Recognition of a YqaJ domain protein by a helical minibinder

A tryptophan sits in a loop of the target, a YqaJ viral recombinase domain-containing protein from Desulfovibrionaceae. Its indole offers a broad face for packing and an NH for hydrogen bonding, in a site otherwise rich in polar side chains. The binder is a helical protein of 63 residues. All structures and effects described here come from prediction rather than measurement, and real binding may differ.

Target sequence: MATRLPAIKVTRKSGKECFQGMEGERTLKDFWAWAFSDLVSNTERGKLAEYIVATAMGCDEGTSPTWGSFDLLSPEGIKIEVKASAYIQSWEQKGFSQIGFSIAESLYWDGVDYAKEKKRQADVYVFCVLKHKEQDTINPLDLEQWDFYPISTAILNKAVKGQKTICLARVAELCGSGPFTYQMLKNAVIEVWQSGVAGDTIKQKSLQPNSGDGIEK

Starting binder: SIAEAILFKAKHGDFTDSDADILQDMLGKYSGDAAEEFNKLYLEEDALTVVESAIEALKELAK

Structure prediction before any mutation:
Amino acid sequence: MATRLPAIKVTRKSGKECFQGMEGERTLKDFWAWAFSDLVSNTERGKLAEYIVATAMGCDEGTSPTWGSFDLLSPEGIKIEVKASAYIQSWEQKGFSQIGFSIAESLYWDGVDYAKEKKRQADVYVFCVLKHKEQDTINPLDLEQWDFYPISTAILNKAVKGQKTICLARVAELCGSGPFTYQMLKNAVIEVWQSGVAGDTIKQKSLQPNSGDGIEK
Amino acid sequence: SIAEAILFKAKHGDFTDSDADILQDMLGKYSGDAAEEFNKLYLEEDALTVVESAIEALKELAK
Repeated sequence: MATRLPAIKVTRKSGKECFQGMEGERTLKDFWAWAFSDLVSNTERGKLAEYIVATAMGCDEGTSPTWGSFDLLSPEGIKIEVKASAYIQSWEQKGFSQIGFSIAESLYWDGVDYAKEKKRQADVYVFCVLKHKEQDTINPLDLEQWDFYPISTAILNKAVKGQKTICLARVAELCGSGPFTYQMLKNAVIEVWQSGVAGDTIKQKSLQPNSGDGIEK
Repeated sequence: SIAEAILFKAKHGDFTDSDADILQDMLGKYSGDAAEEFNKLYLEEDALTVVESAIEALKELAK
């Protein structure tokens, strides 16, 4: 009988785990520092944004999901996709980068087969902008340097259908009440999730007041 | 290579924003101008065009 090697179960590491067989003491944290200190790079900034949203939503336990149709699953059961962009980059720039995000539909994988039709798998998109524009003081760990734009997938699908990218101006327009701070993010995500579901159910009733007047917080 | 794997994904409709982040970071190690041109194309063009342009730029920059 042929023996298969099962997928490695990923367990959360503390960073204090030591290299064995190496001269001197070096830890996993030393490797992380060496490999992942450029938090302004696209790759690290993107993963950092996922973590930031995970902490806001209370789903930062364990390890980051690696191969899902969406990035996060909140305790409320909200499937969240996180997108990150920034004005300042890790490379030399002649000016600020243009802010935009990928929103392409994908095929759902059920563990056996792909679905026949592409769709957006998450319930809510959270567009994260590292908005700070001063190189000397940019700090992705300073949560005041981020703006967050949660948008229900239902609203996104109606507005852009099969469109593959979206600019910041359109994100801001669709978000309406945003941008939100880190402190406001959890409630904003829950509200847009509930409004997306409720809006589909009670759309023919025009009893709700117009809440799109752009109140800032 | 990573670039060849991403090209394969783009040809089959599987190009992701993580793939784009990787390509742009690769370009930025050589040239910030190339990385910003990538961003411009990424926002305006289809995935295959973007990836093919990035790979060509990487080949030229690596000379």

The binder's second helix meets the target's N42, T43, K83 and the tryptophan, W91. Its third helix runs from W91 along the target's S97 to S102 stretch and reaches T165. Each mutant is made from, and compared with, the baseline: the best design so far, initially the starting binder.

Binding after D46E is predicted to be on par with that of the baseline. The binder's loop residue D46 has no lasting contact, whereas the longer glutamate forms a salt bridge with the target's K164. The ion pair brings no evident gain, perhaps because water competes for it, and the substitution is not kept.

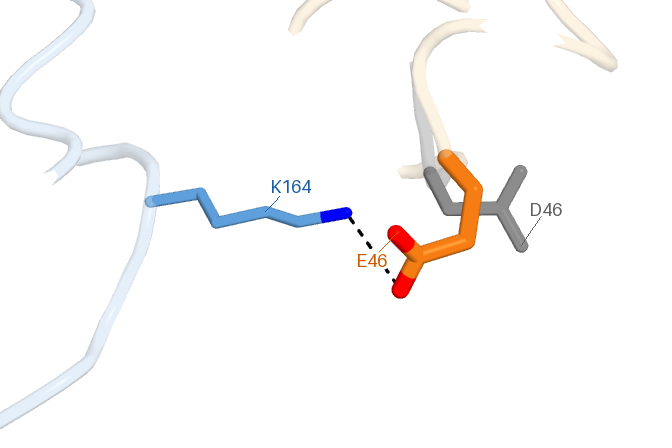
D46E beside the target's K164, with the old side chain gray, the new one orange and the target blue. The close-ups each come from a single predicted structure, whose polar contacts are dashed; the text counts only contacts that most of the models share.

With I22S, K40S and D46E applied, predicted binding is maintained. Position 22 grazes the target's T43 before and after, while S40 and E46 only brush its Q98 and K164. These marginal contacts fit the lack of change, and the baseline stands.

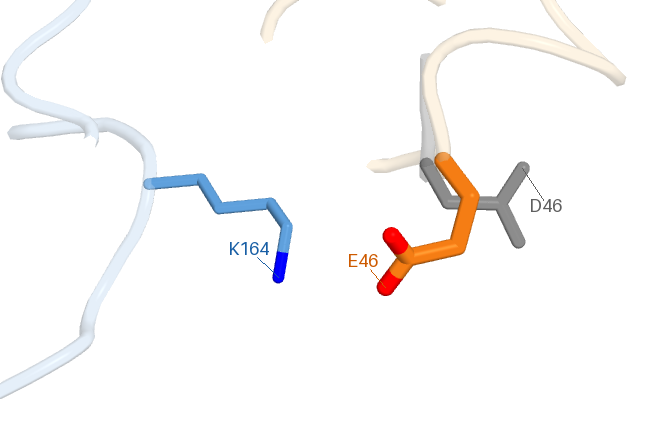
D46E and the target's K164.

G28A, N39F and E44N together give a far worse binder in the prediction, and are dropped. In the baseline, G28 lies just against the target's W91, N39 hydrogen-bonds to the backbone of its Q98, and E44 has no stable partner. The mutant cannot be placed reliably. The lost hydrogen bond or crowding at W91 could be responsible.

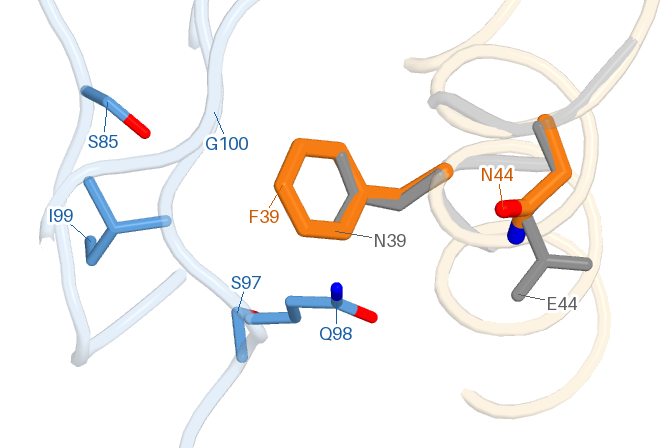
N39F and E44N, laid onto the earlier pose, near the target's S85 and S97 to G100.

Binding after A3L and E44N is expected to match that of the baseline. Neither position, in the first and third helices respectively, engages the target before or after. The pair is not adopted.

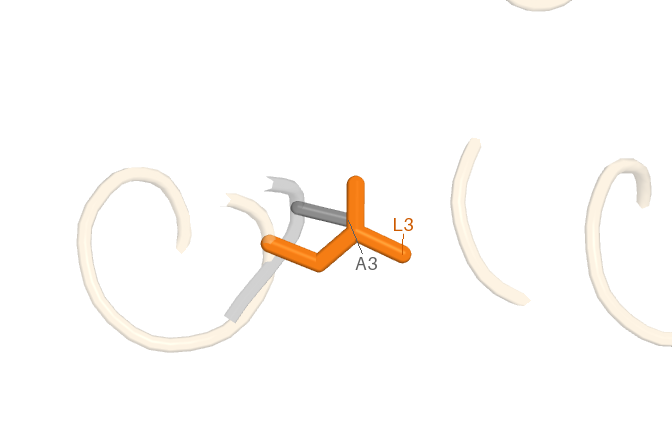
A3L, with no target residue close enough to draw.

With E44N, D46E and T49S applied, modelled binding is reduced, and the baseline stays. None of the original residues, including T49 in the fourth helix, has a persistent target contact, yet the mutant's pose is uncertain. The contacts do not explain this loss.

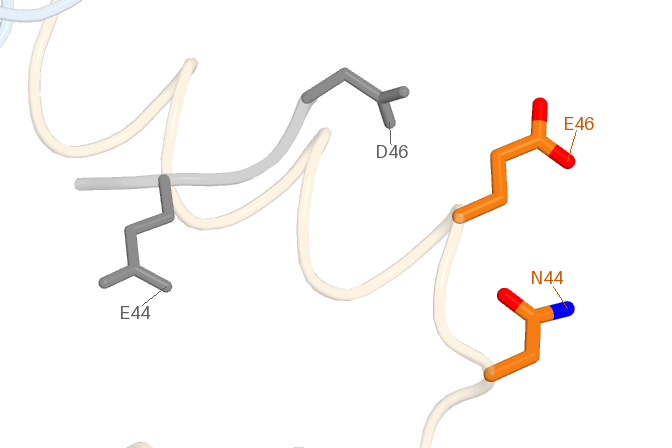
E44N and D46E, laid onto the earlier pose, with no target residue close enough to draw.

N39F alone yields a worse predicted binder, with no dependable pose, and is set aside. Phenylalanine cannot replace the asparagine's hydrogen bond to the backbone of the target's Q98, and it needs more room. This site appears to suit a compact polar group, which probably accounts for part of the earlier loss with G28A, N39F and E44N.

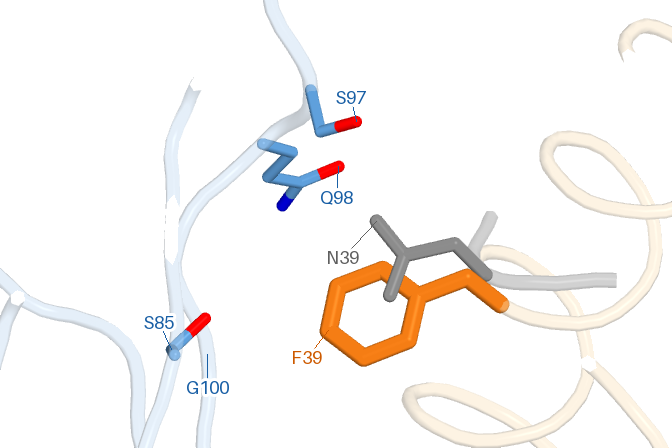
N39F among the target's S85, S97, Q98 and G100.

Binding after Y42W, D46E and T49S is predicted to be better, and this mutant becomes the baseline. In the third helix, Y42 packs against the target's S102, whereas W42 rests on its T165. E46 now lies against the target's K164 and T165, hydrogen-bonding to both backbones and to the threonine side chain. S49 makes no contact. Elsewhere, the binder's D25 gains a hydrogen bond to the target's N42. Since D46E alone was neutral, the larger ring may help organize this edge of the interface, but its contribution is not isolated.

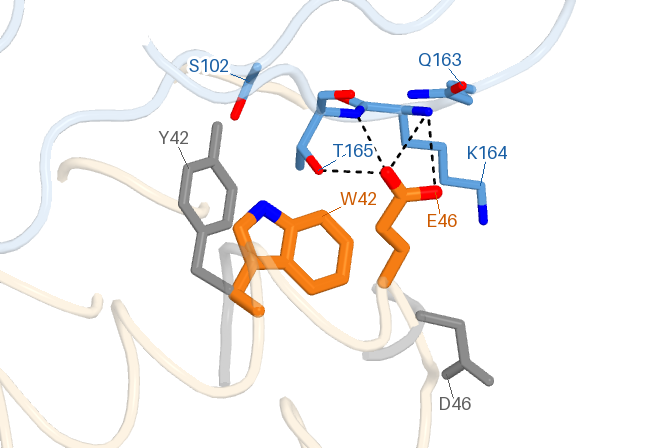
Y42W and D46E with the target's S102 and Q163 to T165.

With D25K, L43V and E46R applied, computed binding is greatly reduced and no reliable pose remains, so none is kept. The substitutions disturb several contacts at once: D25 hydrogen-bonds to the backbones and side chains of the target's N42 and T43, L43 covers its Q98, G100 and T165, and E46 holds its K164 and T165. Lysine and arginine cannot accept hydrogen bonds as carboxylates do, and valine has less reach than leucine. Any of these could contribute.

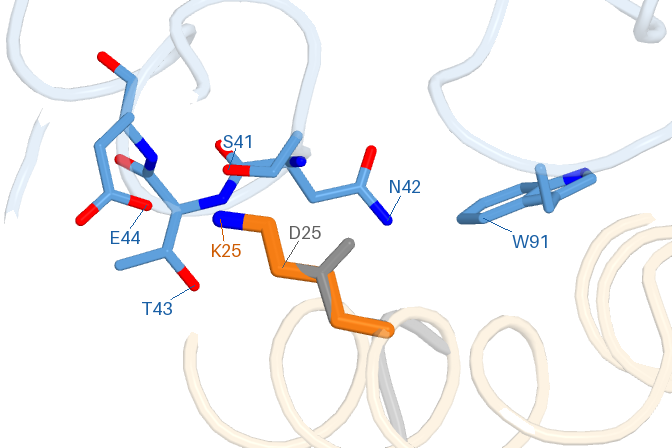
D25K, laid onto the earlier pose, by the target's S41 to E44 and W91.

E46V brings no change in predicted binding and is not carried forward. Valine still touches the target's K164 but gives up the glutamate's hydrogen bonds, and the binder's W42 loses its packing on the target's T165. Those contacts therefore seem dispensable, or offset by nonpolar contact with the lysine.

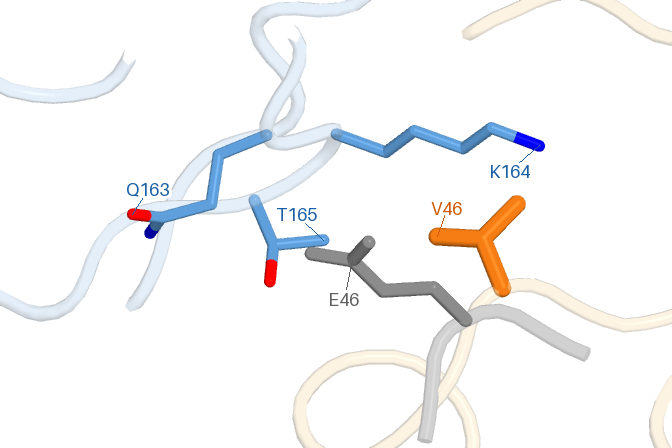
E46V beside the target's Q163, K164 and T165.

Binding after E46K is expected to be worse, so E46 stays. The lysine lies against the target's K164 and T165 without hydrogen bonds, and W42 again leaves T165. Because valine tolerates similar losses, a likelier cause is the positive charge next to K164. The binder's D25 also moves close to the target's like-charged E44.

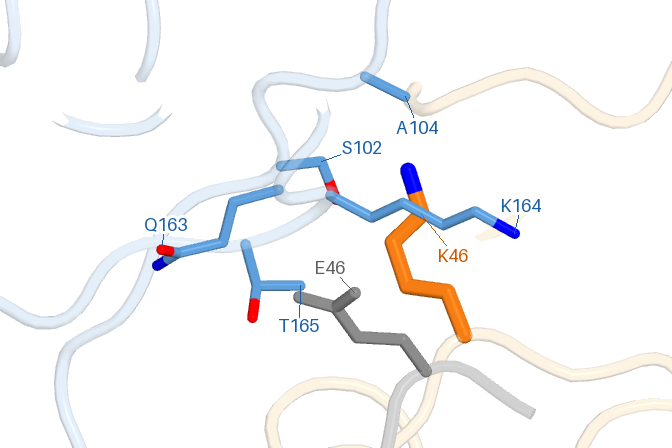
E46K near the target's S102, A104 and Q163 to T165.

With E36D applied, predicted binding is reduced, and the substitution is rejected. From the third helix, E36 hydrogen-bonds to the target's W91, Q93 and S97 and packs against W91 and S97. Of these contacts, aspartate retains only the bond to W91. The charge is unchanged, so the extra methylene appears necessary for reaching across this loop.

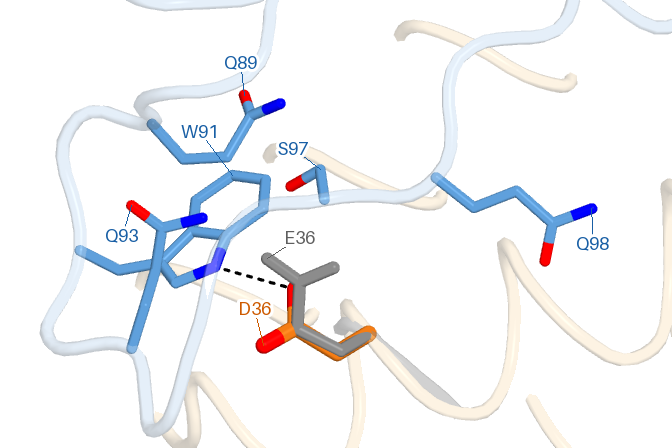
E36D with the target's Q89, W91, Q93, S97 and Q98.

S18D with E46D makes a better predicted binder and the new baseline. Position 18, in the second helix, has no steady contact as either residue. The restored D46 keeps its packing and backbone hydrogen bond at the target's K164 but lets go of T165, while the binder's D17 gains a bond to the backbone of the target's A104. Added negative charge near a lysine-rich surface, or a small adjustment of the helix, may help; neither substitution can be credited alone.

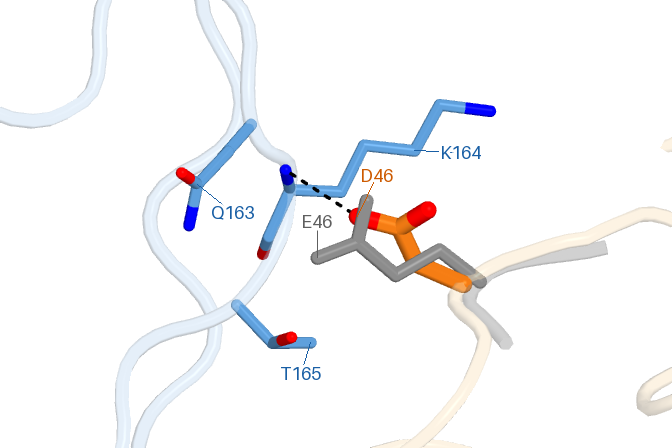
E46D beside the target's Q163, K164 and T165.

Binding after D21L and Q24Y is predicted to be far worse, and the baseline holds. L21 packs on the target's N42 as aspartate did. Y24 still touches the target's W91 but trades the glutamine's hydrogen bond to N42 for one to S97. Meanwhile the binder's E36 loses its bonds to W91 and Q93, and its G13 loses a backbone bond to the target's K118. The tyrosine plausibly intrudes on the network around E36, although leucine may share the blame.

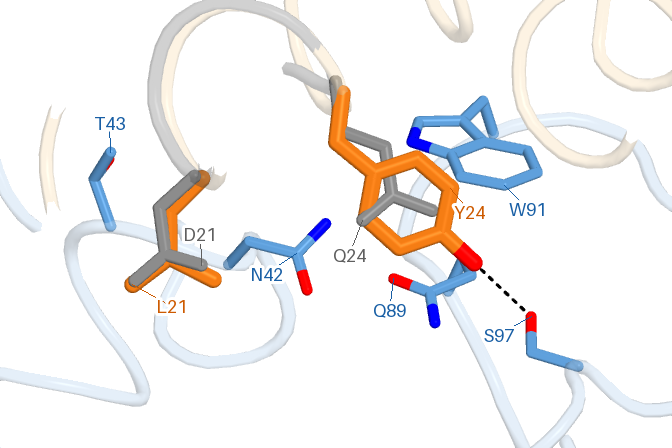
D21L and Q24Y with the target's N42, T43, Q89, W91 and S97.

With A35W and D46Y applied, modelled binding falls sharply, and both are discarded. The small A35 fits against the target's W91, whereas W35 spreads onto Q89 and S97 as well. Y46 covers the target's A104, K164 and T165 but forfeits the backbone bond to K164. The pose shifts, separating the binder's G13 from K118 and its D17 from S102 and A104. The added bulk seems to displace the binder from established contacts.

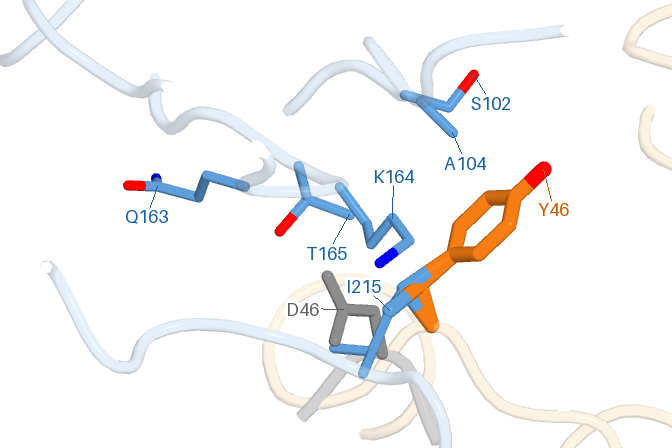
D46Y near the target's S102, A104, Q163 to T165 and I215.

G13Y with D46Q gives a far worse predicted binder and is not retained. The backbone bond from loop residue G13 to the target's K118 disappears, and tyrosine finds no replacement. Q46 hydrogen-bonds to the target's S102 instead of K164, while the binder's D17 and W42 lose contact with A104 and T165, respectively. Glycine may permit a loop shape that tyrosine resists, though the two effects are not separated.

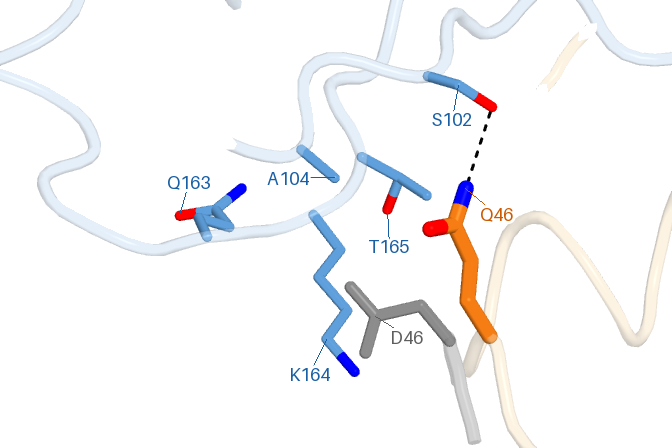
D46Q near the target's S102, A104 and Q163 to T165.

Binding after A47P and S49T is computed to be much worse, leaving the baseline unchanged. Proline adds a loop contact with the target's K164 that alanine lacked, and position 49 stays clear of the target. Farther away, the binder's G13, D17 and D25 lose hydrogen bonds to the target's K118, A104 and N42, respectively. A stiffer loop might alter how the helices sit, but the threonine cannot be excluded.

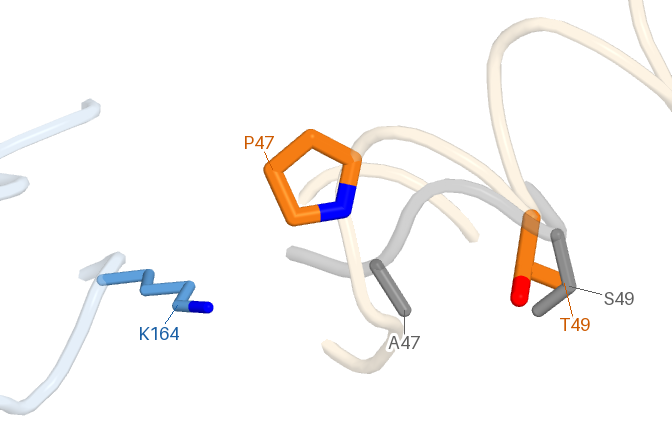
A47P and S49T by the target's K164, with the old binder laid onto the new pose.

With D25W, A35Y and W42Q applied, predicted binding is greatly reduced, with no trustworthy pose, and all are dropped. They remove the carboxylate that holds the target's N42 and T43, enlarge the small residue against its W91, and take away the indole that, in this baseline, hydrogen-bonds to its S102 and packs on K164 and T165. Each is a plausible cause.

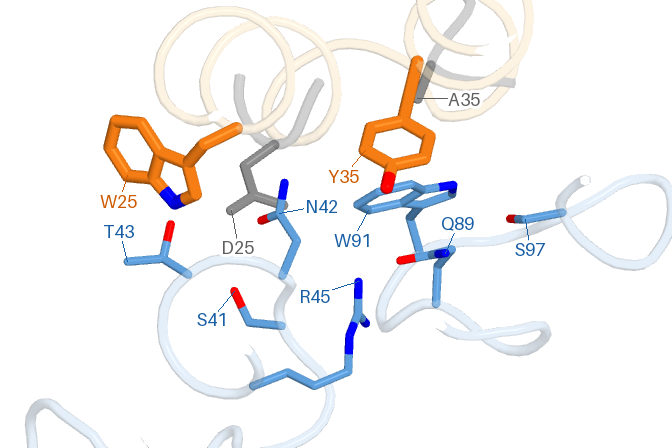
D25W and A35Y near the target's S41 to T43, R45, Q89, W91 and S97.

A20V produces a better predicted binder and is kept. In the second helix, alanine and valine alike only graze the target's S102. Valine may fill a little spare space or steady the binder, but the contacts do not explain the gain.

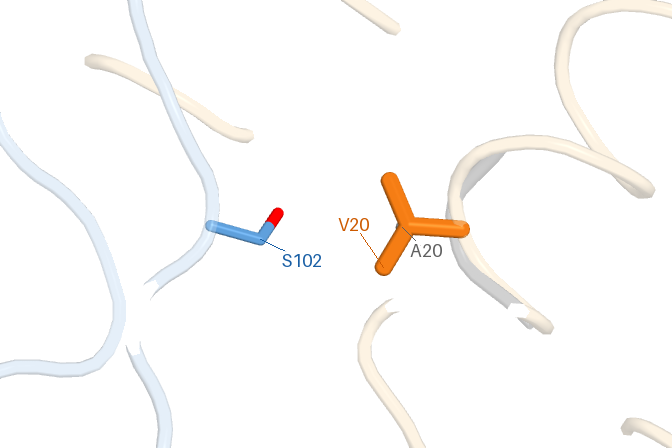
A20V beside the target's S102.

This last mutant is the best design. It differs from the start by S18D, A20V, Y42W and T49S, has a confidently modelled interface, and is predicted to bind far better.

Final binder: SIAEAILFKAKHGDFTDDDVDILQDMLGKYSGDAAEEFNKLWLEEDALSVVESAIEALKELAK

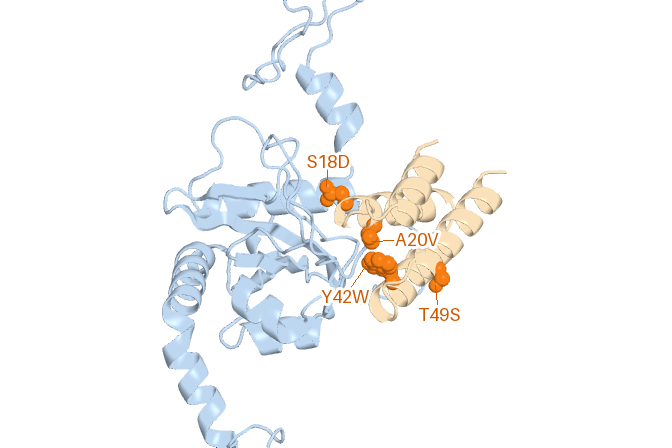
The final complex, with the target pale blue, the binder pale orange and the side chains that differ from the start as orange spheres.

The predictions favor polar side chains of the proper length, supported by modest packing. The clearest cases are the binder's E36, long enough to span the target's W91, Q93 and S97, and its N39, directed at the Q98 backbone. Evidence from combined substitutions also supports keeping D25 and Q24 against the target's N42 and T43 region, a small A35 against W91, L43 over Q98 and G100, and G13 by K118. The binder's D17 and D33, never varied, pair with the target's K83 and K94.

Near the target's S102, K164 and T165, the favored design has tryptophan at binder position 42, valine at 20 and aspartate at 46, where glutamate or valine also appears tolerable. The predictions argue against shortening E36, putting phenylalanine at 39 or placing a positive charge at 46. Less directly, they discourage aromatic bulk at 13, 24, 25, 35 and 46, and proline at 47. New contacts on this surface appear to be worth little when they cost the existing hydrogen bonds around W91 and along the second helix.